# Substitutions in a minibinder against a HicA toxin

The target is an addiction module toxin of the HicA family, possibly one domain of it: MKAREVNRRIEHLGGKHTRQRGSHRMYEASTTHNGENVTARTTVAQHPGDIPNGTLRAIERDMEPVFGKGWLR

The starting 90-residue minibinder is: MTFSEGLRLMREARDRLKRRGARRAPYDLLSEAVDLFEELYNDDDGDDEEDVEWVADIFKRRVEEEGVPEDVRRAFDRGLEAFLAGIRSR

Predicted starting complex, target first:
């Protein structure tokens, strides 16, 4: 999976990139869960080529509190 | 403490994990951290301490959840501390 596809999914689900540091884009999203505000954050490297599976899984886990399990599959 | 020392410690953590024959996922996480902090080291400024702390918190959590060996985690944590010290002192 390429960074562009990961970026598109995050943005489609309502994530916003707040800054970019070097070739990493910083994403943040929030939702309300049981009346509580929940915020999740992650970084996505913008290099060409496929993102390593371990990194994809970490990005997926970072945003699970807001996007739900399996959102990056 | 300097940014280059922080980066060296993070690279050491990654290399220790590789020598131990770790699963691919923990290695990928440490490699991503090294890439990001290399770019922060080389790419100067306008960065504030809050942004670096934000990223450091993300990677600290990722590494803890992955369950790497204690010597690897300790080396990684020392690398993060060196980067944070460098930013706080500029």

Every structure and binding outcome here comes from computation, not measurement.

## 1. Positions 25, 54 and 62

The binder's Ala25 grazes target Gly54, its Trp54 rests against target Met26 and Arg41, and its Arg62 contacts target Thr42, Ala58 and Asp62. Would you expect alanine 25 to asparagine, tryptophan 54 to phenylalanine and arginine 62 to leucine to help engagement?

Prediction: No, they should hinder it severely. No reliable bound arrangement emerges. Leucine cannot replace arginine's salt bridge to target Asp62, one possible cause among three. The starting design remains the parent sequence, the best so far.

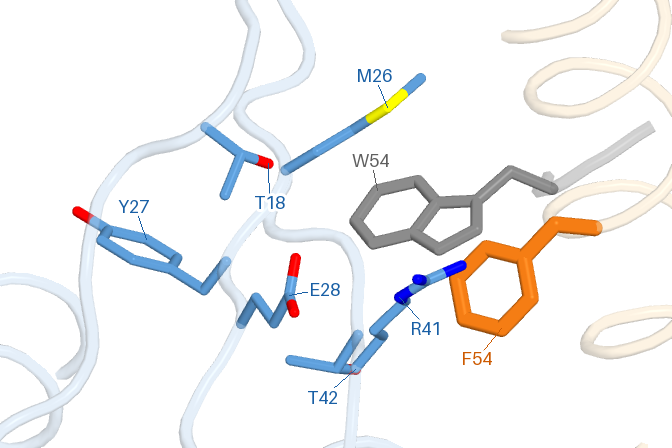
Tryptophan 54 to phenylalanine near target Met26 and Arg41, with the old side chain gray, the new orange and target residues blue. Each close-up shows one of several predicted models, with close polar atoms joined by dashes; the description keeps to bonds found in a majority of the models.

## 2. Position 54

Trp54 lies against target Met26 and Arg41. Does the tryptophan 54 to tyrosine variant retain less affinity than the parent sequence?

Prediction: No, about the same. Tyrosine keeps both contacts and hydrogen-bonds to target Tyr27's backbone, suggesting that a smaller aromatic ring suffices. It is not adopted.

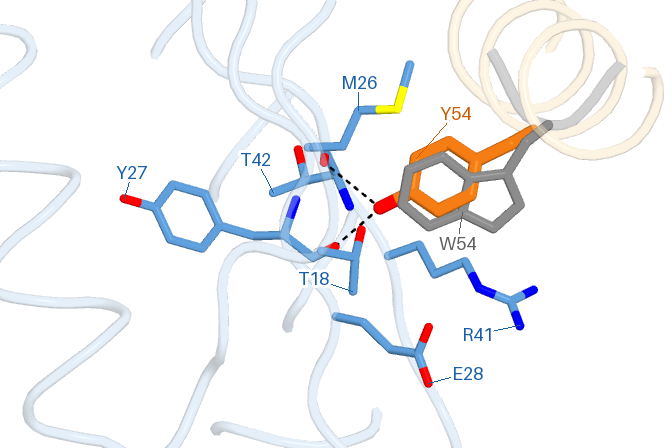
Tryptophan 54 to tyrosine, with target Met26, Tyr27 and Arg41.

## 3. Position 29

Leu29 only brushes target Gly54 and Ala58. Does leucine 29 to lysine sacrifice binding strength?

Prediction: Yes, strength is sacrificed. Lysine makes little contact, and binder Asp28 loses target Pro52. Positive charge may be unwelcome here, beside an arginine-rich target. Leucine stays.

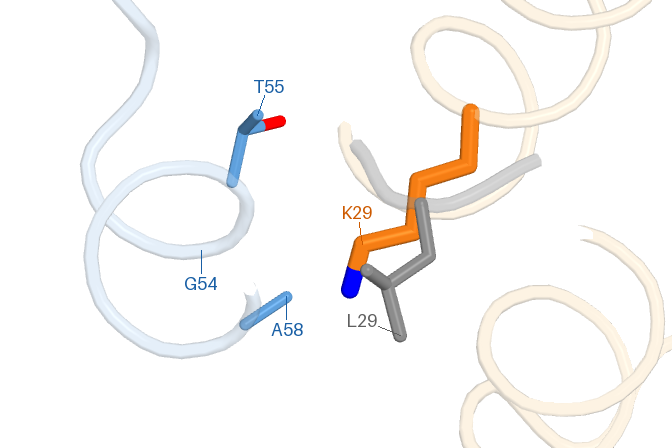
Leucine 29 to lysine, with target Gly54, Thr55 and Ala58.

## 4. Positions 35, 47 and 65

Asp35 skims target His24 and His47, Asp47 skims target Arg21, and Glu65 salt-bridges target Arg61. What happens to binding with aspartate 35 to glutamate, aspartate 47 to glutamine and glutamate 65 to arginine?

Prediction: It improves. The longer Glu35 reaches both histidines, hydrogen-bonding to His47, while Gln47 has no lasting contact. Arg65 bonds to target Asp62 and Ala58's backbone, perhaps offsetting its proximity to positive Arg61. All three enter the parent sequence, their contributions unseparated.

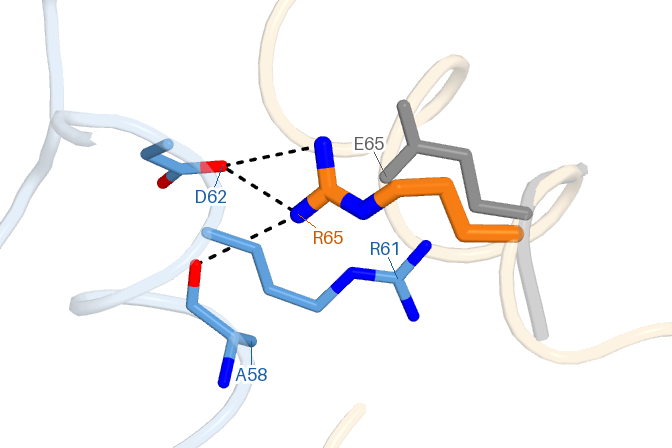
Glutamate 65 to arginine, with target Ala58, Arg61 and Asp62.

## 5. Positions 25 and 59

Ala25 and Phe59 lightly touch target Gly54 and Thr43, respectively. Would alanine 25 to lysine with phenylalanine 59 to tyrosine count as affinity maturation?

Prediction: No, affinity erodes. Lys25 meets Gly54 but approaches target Arg61, possibly causing repulsion, and Tyr59 adds no contact. Neither is kept.

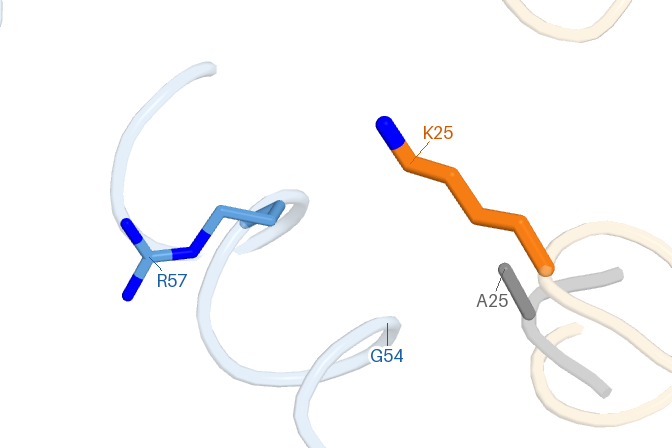
Alanine 25 to lysine, with target Gly54 and Arg57.

## 6. Positions 36 and 55

Leu36 leans on target His24, while Val55 hardly reaches target Met26 and Thr43. Do leucine 36 to alanine and valine 55 to phenylalanine leave binding intact?

Prediction: Yes, and they improve it. Ala36 still meets His24, and Phe55 spans target Arg21, His24, Met26 and Thr43. The ring probably fills space that valine leaves empty, with alanine perhaps making room. Both carry forward.

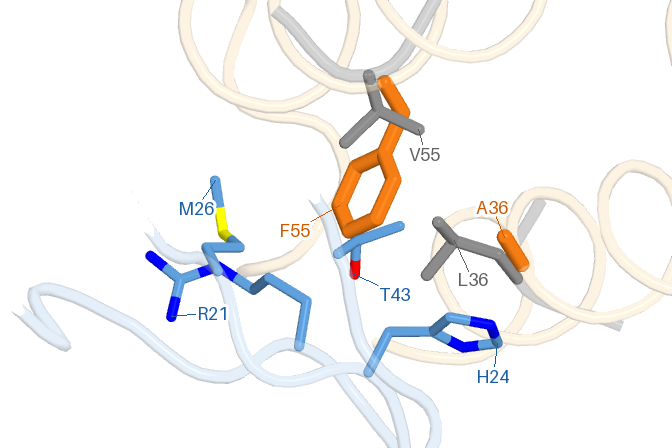
Valine 55 to phenylalanine and leucine 36 to alanine, with target Arg21, His24, Met26 and Thr43.

## 7. Positions 58 and 65

Ile58 covers target Arg41, Thr42 and Thr43, and Arg65 engages target Ala58, Arg61 and Asp62. Should isoleucine 58 to alanine with arginine 65 to isoleucine help engagement?

Prediction: No, they should hinder it greatly. The binder's new Ala58 makes no stable contact, and Ile65 retains only Arg61. Lost hydrophobic bulk and lost polar bonds could both matter. The parent sequence stands.

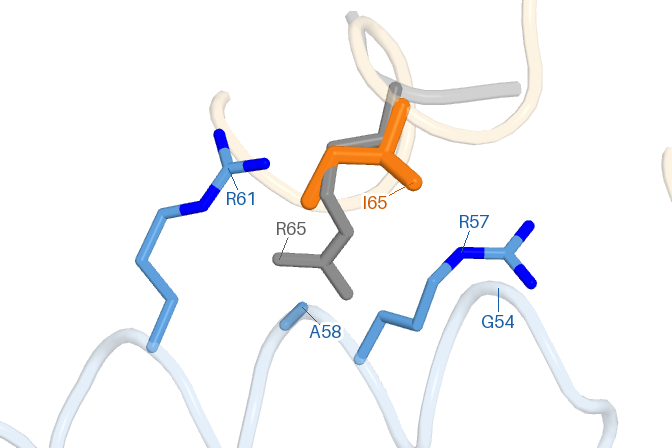
Arginine 65 to isoleucine near target Ala58 and Arg61, with the old binder laid onto the new pose.

## 8. Positions 32 and 47

Glu32 hydrogen-bonds to target His24 and Thr55, whereas Gln47 has no regular partner. Does the variant with glutamate 32 to aspartate and glutamine 47 to leucine retain less affinity?

Prediction: No, it holds more. Asp32 keeps the His24 bond and nestles against both residues. Leu47 remains unengaged, but nearby binder Asp43 and Gly46 now bond to target Arg21. A snugger fit or a resettled loop may be responsible. Both substitutions are adopted.

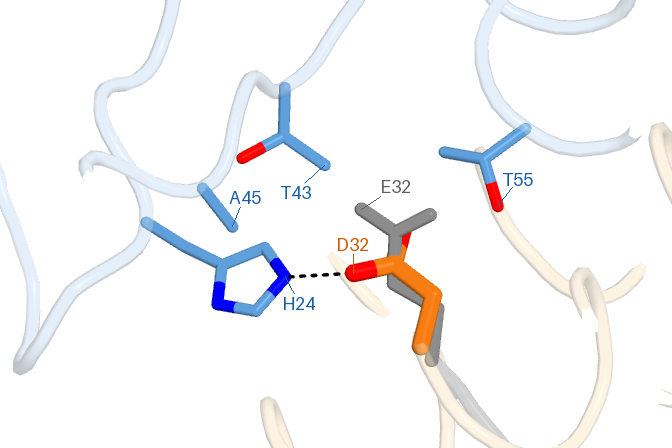
Glutamate 32 to aspartate, with target His24 and Thr55.

## 9. Position 43

Asp43, in the binder's loop, salt-bridges target Arg21. Does aspartate 43 to glycine sacrifice binding strength?

Prediction: No, strength is roughly preserved. The contact disappears, so this bridge seems dispensable, perhaps because water competes for the charges. The parent sequence keeps aspartate.

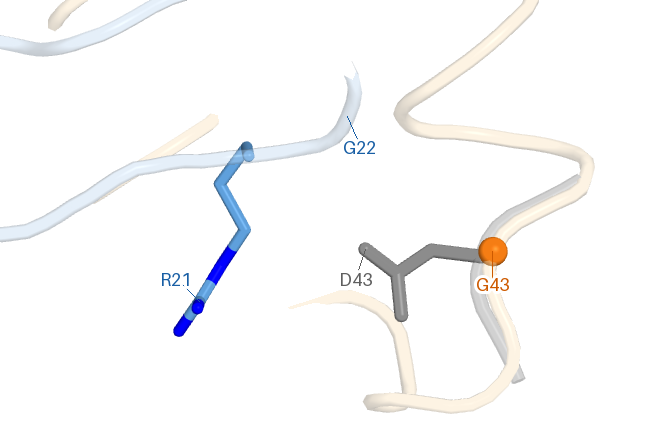
Aspartate 43 to glycine, with target Arg21 and Gly22.

## 10. Position 48

Asp48 pairs its charge with target Arg19. What happens to binding if we go with aspartate 48 to glutamate?

Prediction: It improves. The bridge persists, binder Leu47 now meets target Arg21, and binder Asp43 trades its Arg21 salt bridge for a backbone hydrogen bond. The extra length may let the loop sit more comfortably. Glu48 joins the parent sequence.

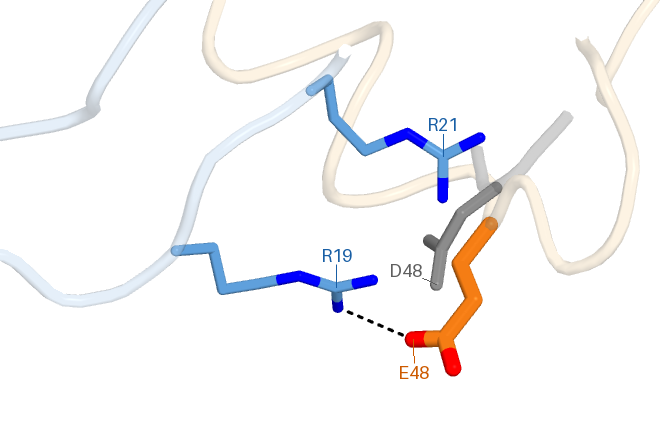
Aspartate 48 to glutamate, with target Arg19 and Arg21.

## 11. Positions 36, 51 and 54

Ala36 touches target His24, Asp51 salt-bridges target Arg19 and Arg21, and Trp54 covers target Met26, Tyr27, Arg41 and Thr42. Would alanine 36 to glutamine, aspartate 51 to tyrosine and tryptophan 54 to alanine mature affinity?

Prediction: No, it erodes sharply. Gln36 hydrogen-bonds to target His24 and Thr43, but binder Asp32 loses His24. Tyr51 touches both arginines without pairing charges, and Ala54 keeps only Met26. These losses probably outweigh the new bonds. None is retained.

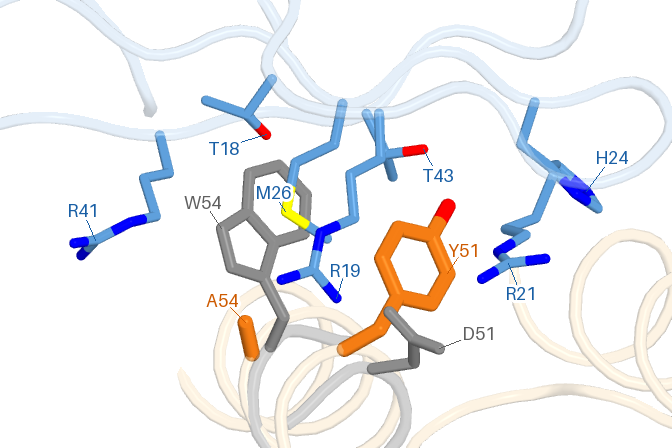
Tryptophan 54 to alanine and aspartate 51 to tyrosine, with target Arg19, Arg21, Met26 and Arg41.

## 12. Position 45

Asp45 hydrogen-bonds through its backbone to target Arg21. Does aspartate 45 to asparagine leave binding intact?

Prediction: Yes, essentially untouched. That bond goes, but binder Asp43 and Glu50 gain salt bridges to target Arg21 and Arg19, respectively, which may compensate. The parent sequence is unchanged.

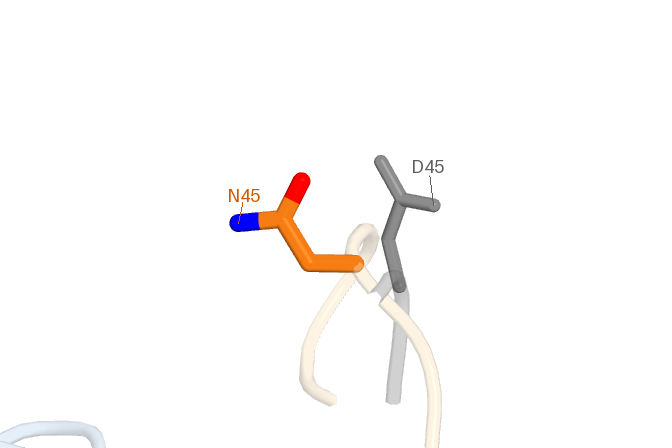
Aspartate 45 to asparagine, with no target residue close enough to draw.

## 13. Positions 32, 65 and 66

Asp32 contacts target His24 and Thr55, Arg65 salt-bridges target Asp62, and Glu66 salt-bridges target Arg61. Would you expect aspartate 32 to serine, arginine 65 to isoleucine and glutamate 66 to histidine to help?

Prediction: No, they should badly hinder engagement. Ser32 loses His24, and although Ile65 and His66 touch target Arg61, both bridges vanish. Removing several polar links together is probably too costly. All are discarded.

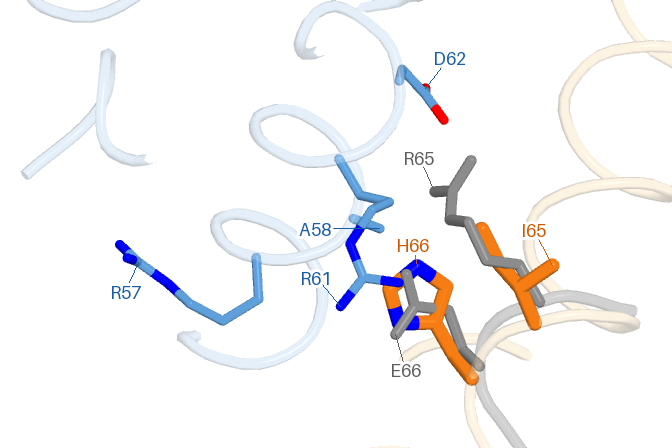
Arginine 65 to isoleucine and glutamate 66 to histidine, with target Ala58, Arg61 and Asp62.

## 14. Positions 39 and 65

Glu39 touches target Gly22 and hydrogen-bonds to target Ser23, while Arg65 bonds to target Ala58 and Asp62. Does the variant with glutamate 39 to aspartate and arginine 65 to tyrosine retain less affinity?

Prediction: Yes, it retains less. Both newcomers keep hydrogen bonds, but Tyr65 cannot salt-bridge Asp62, and binder Asp28 loses target Gly54 and Thr55. Either loss might explain the decline. The parent sequence stays.

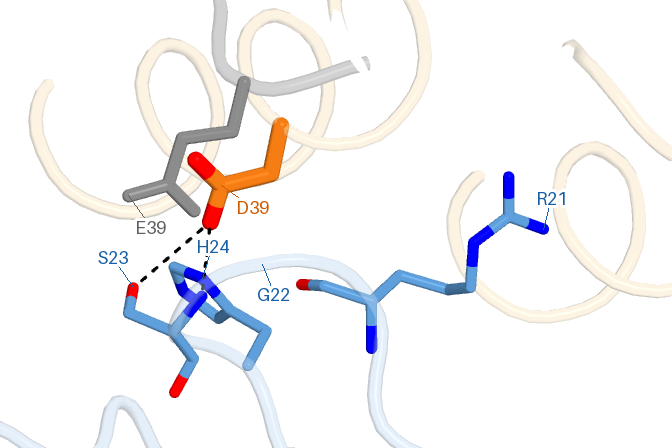
Glutamate 39 to aspartate, with target Gly22, Ser23 and His24.

## 15. Positions 32, 39 and 54

Asp32 and Glu39 hydrogen-bond to target His24 and Ser23, respectively, and Trp54 covers the patch around target Met26. Do aspartate 32 to asparagine, glutamate 39 to threonine and tryptophan 54 to tyrosine sacrifice binding strength?

Prediction: Yes, strength drops. Asn32 loses His24 and Thr39 loses Ser23, while Tyr54 bonds to the backbones of target Tyr27 and Thr42. Tyrosine alone is neutral in candidate 2, so the missing acids are likelier causes. Nothing carries forward.

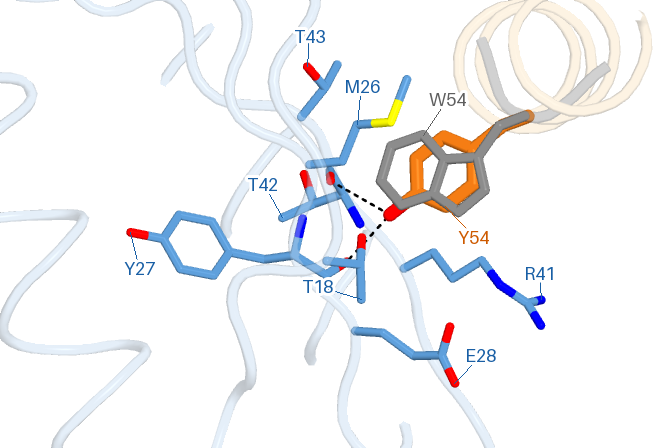
Tryptophan 54 to tyrosine, with target Met26, Tyr27, Arg41 and Thr42.

## 16. Positions 28, 58 and 65

Asp28 engages target Pro52, Gly54 and Thr55, Ile58 covers target Arg41 through Thr43, and Arg65 salt-bridges target Asp62. What happens with aspartate 28 to phenylalanine, isoleucine 58 to tyrosine and arginine 65 to threonine?

Prediction: Binding gets much weaker. Phe28 and Thr65 disengage, and Tyr58 holds only Thr43. Larger rings apparently cannot make up for the lost fit and polar bonds. The parent sequence stands.

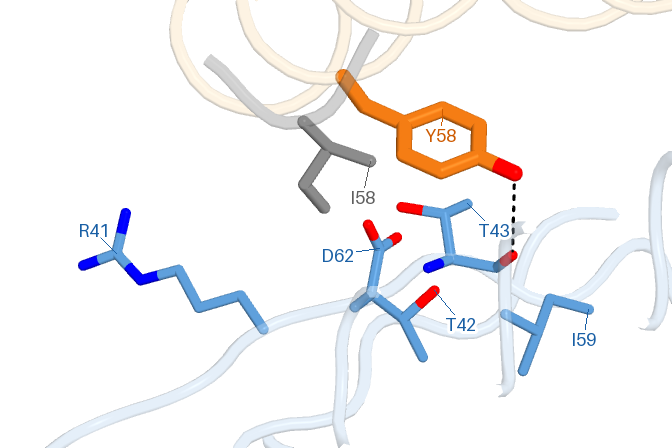
Isoleucine 58 to tyrosine, with target Arg41, Thr42 and Thr43.

## 17. Position 54

Trp54 contacts target Met26, Tyr27, Arg41 and Thr42. Would tryptophan 54 to phenylalanine be an affinity-maturing change?

Prediction: Yes, it matures affinity. Phe54 keeps all but Tyr27, and binder Asp51 gains Met26, though binder Glu66 loses target Arg61. The compact ring may fit better. Candidate 1's collapse therefore probably reflects its other substitutions or its different parent sequence. Phe54 is adopted.

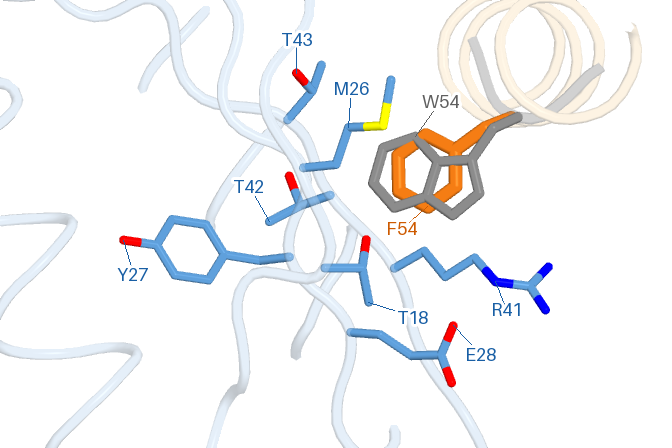
Tryptophan 54 to phenylalanine, with target Met26, Arg41 and Thr42.

## 18. Positions 12, 44 and 65

Glu12 has no consistent target contact, Asp44 grazes target Arg21, and Arg65 bonds to target Ala58 and Asp62. Do glutamate 12 to arginine, aspartate 44 to glutamate and arginine 65 to alanine leave binding intact?

Prediction: No, they impair it. Arg12 and Glu44 change no contacts of their own, whereas Ala65 loses both bonds, making it the likeliest cause. None is kept.

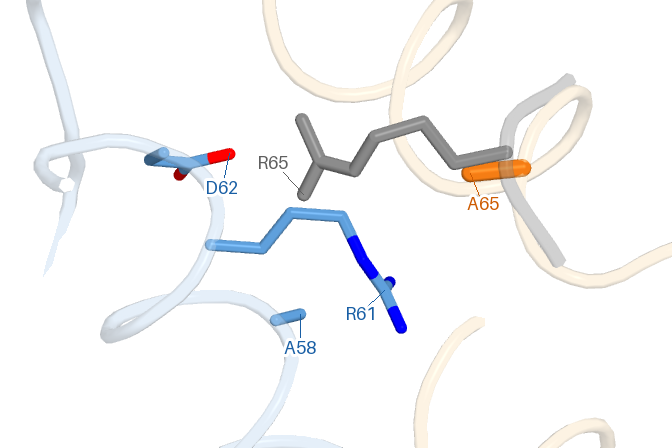
Arginine 65 to alanine, with target Ala58, Arg61 and Asp62.

## What this target wants

Candidate 17 is the best design, with a confidently modelled interface and predicted binding far above the start: MTFSEGLRLMREARDRLKRRGARRAPYDLLSDAVEAFEELYNDDDGLEEEDVEFFADIFKRRVEREGVPEDVRRAFDRGLEAFLAGIRSR

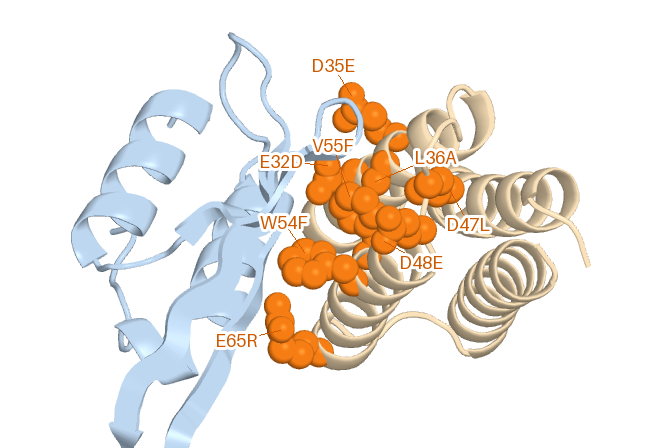
The final complex, target pale blue and binder pale orange, with side chains that differ from the start as orange spheres.

The predictions favor a hydrophobic center of binder Phe54, Phe55 and Ile58 against target Met26 and Arg41 through Thr43, with a small Ala36 beside target His24.

Around it, they favor acids of suitable length: binder Asp28 at target Gly54, Asp32 and Glu35 at the target's histidines, Glu39 at target Ser23, and Glu48 and Asp51 at target Arg19. Binder Arg62 and Arg65 supply positive charge opposite target Asp62. The loop's acids at 43 and 45 each appear replaceable.

The predictions discourage lysine at binder position 29 and possibly 25, alanine at 54 or 58, and removing the charges at 32 or 65. Apart from position 29, these warnings rest on combined substitutions, so individual blame remains uncertain.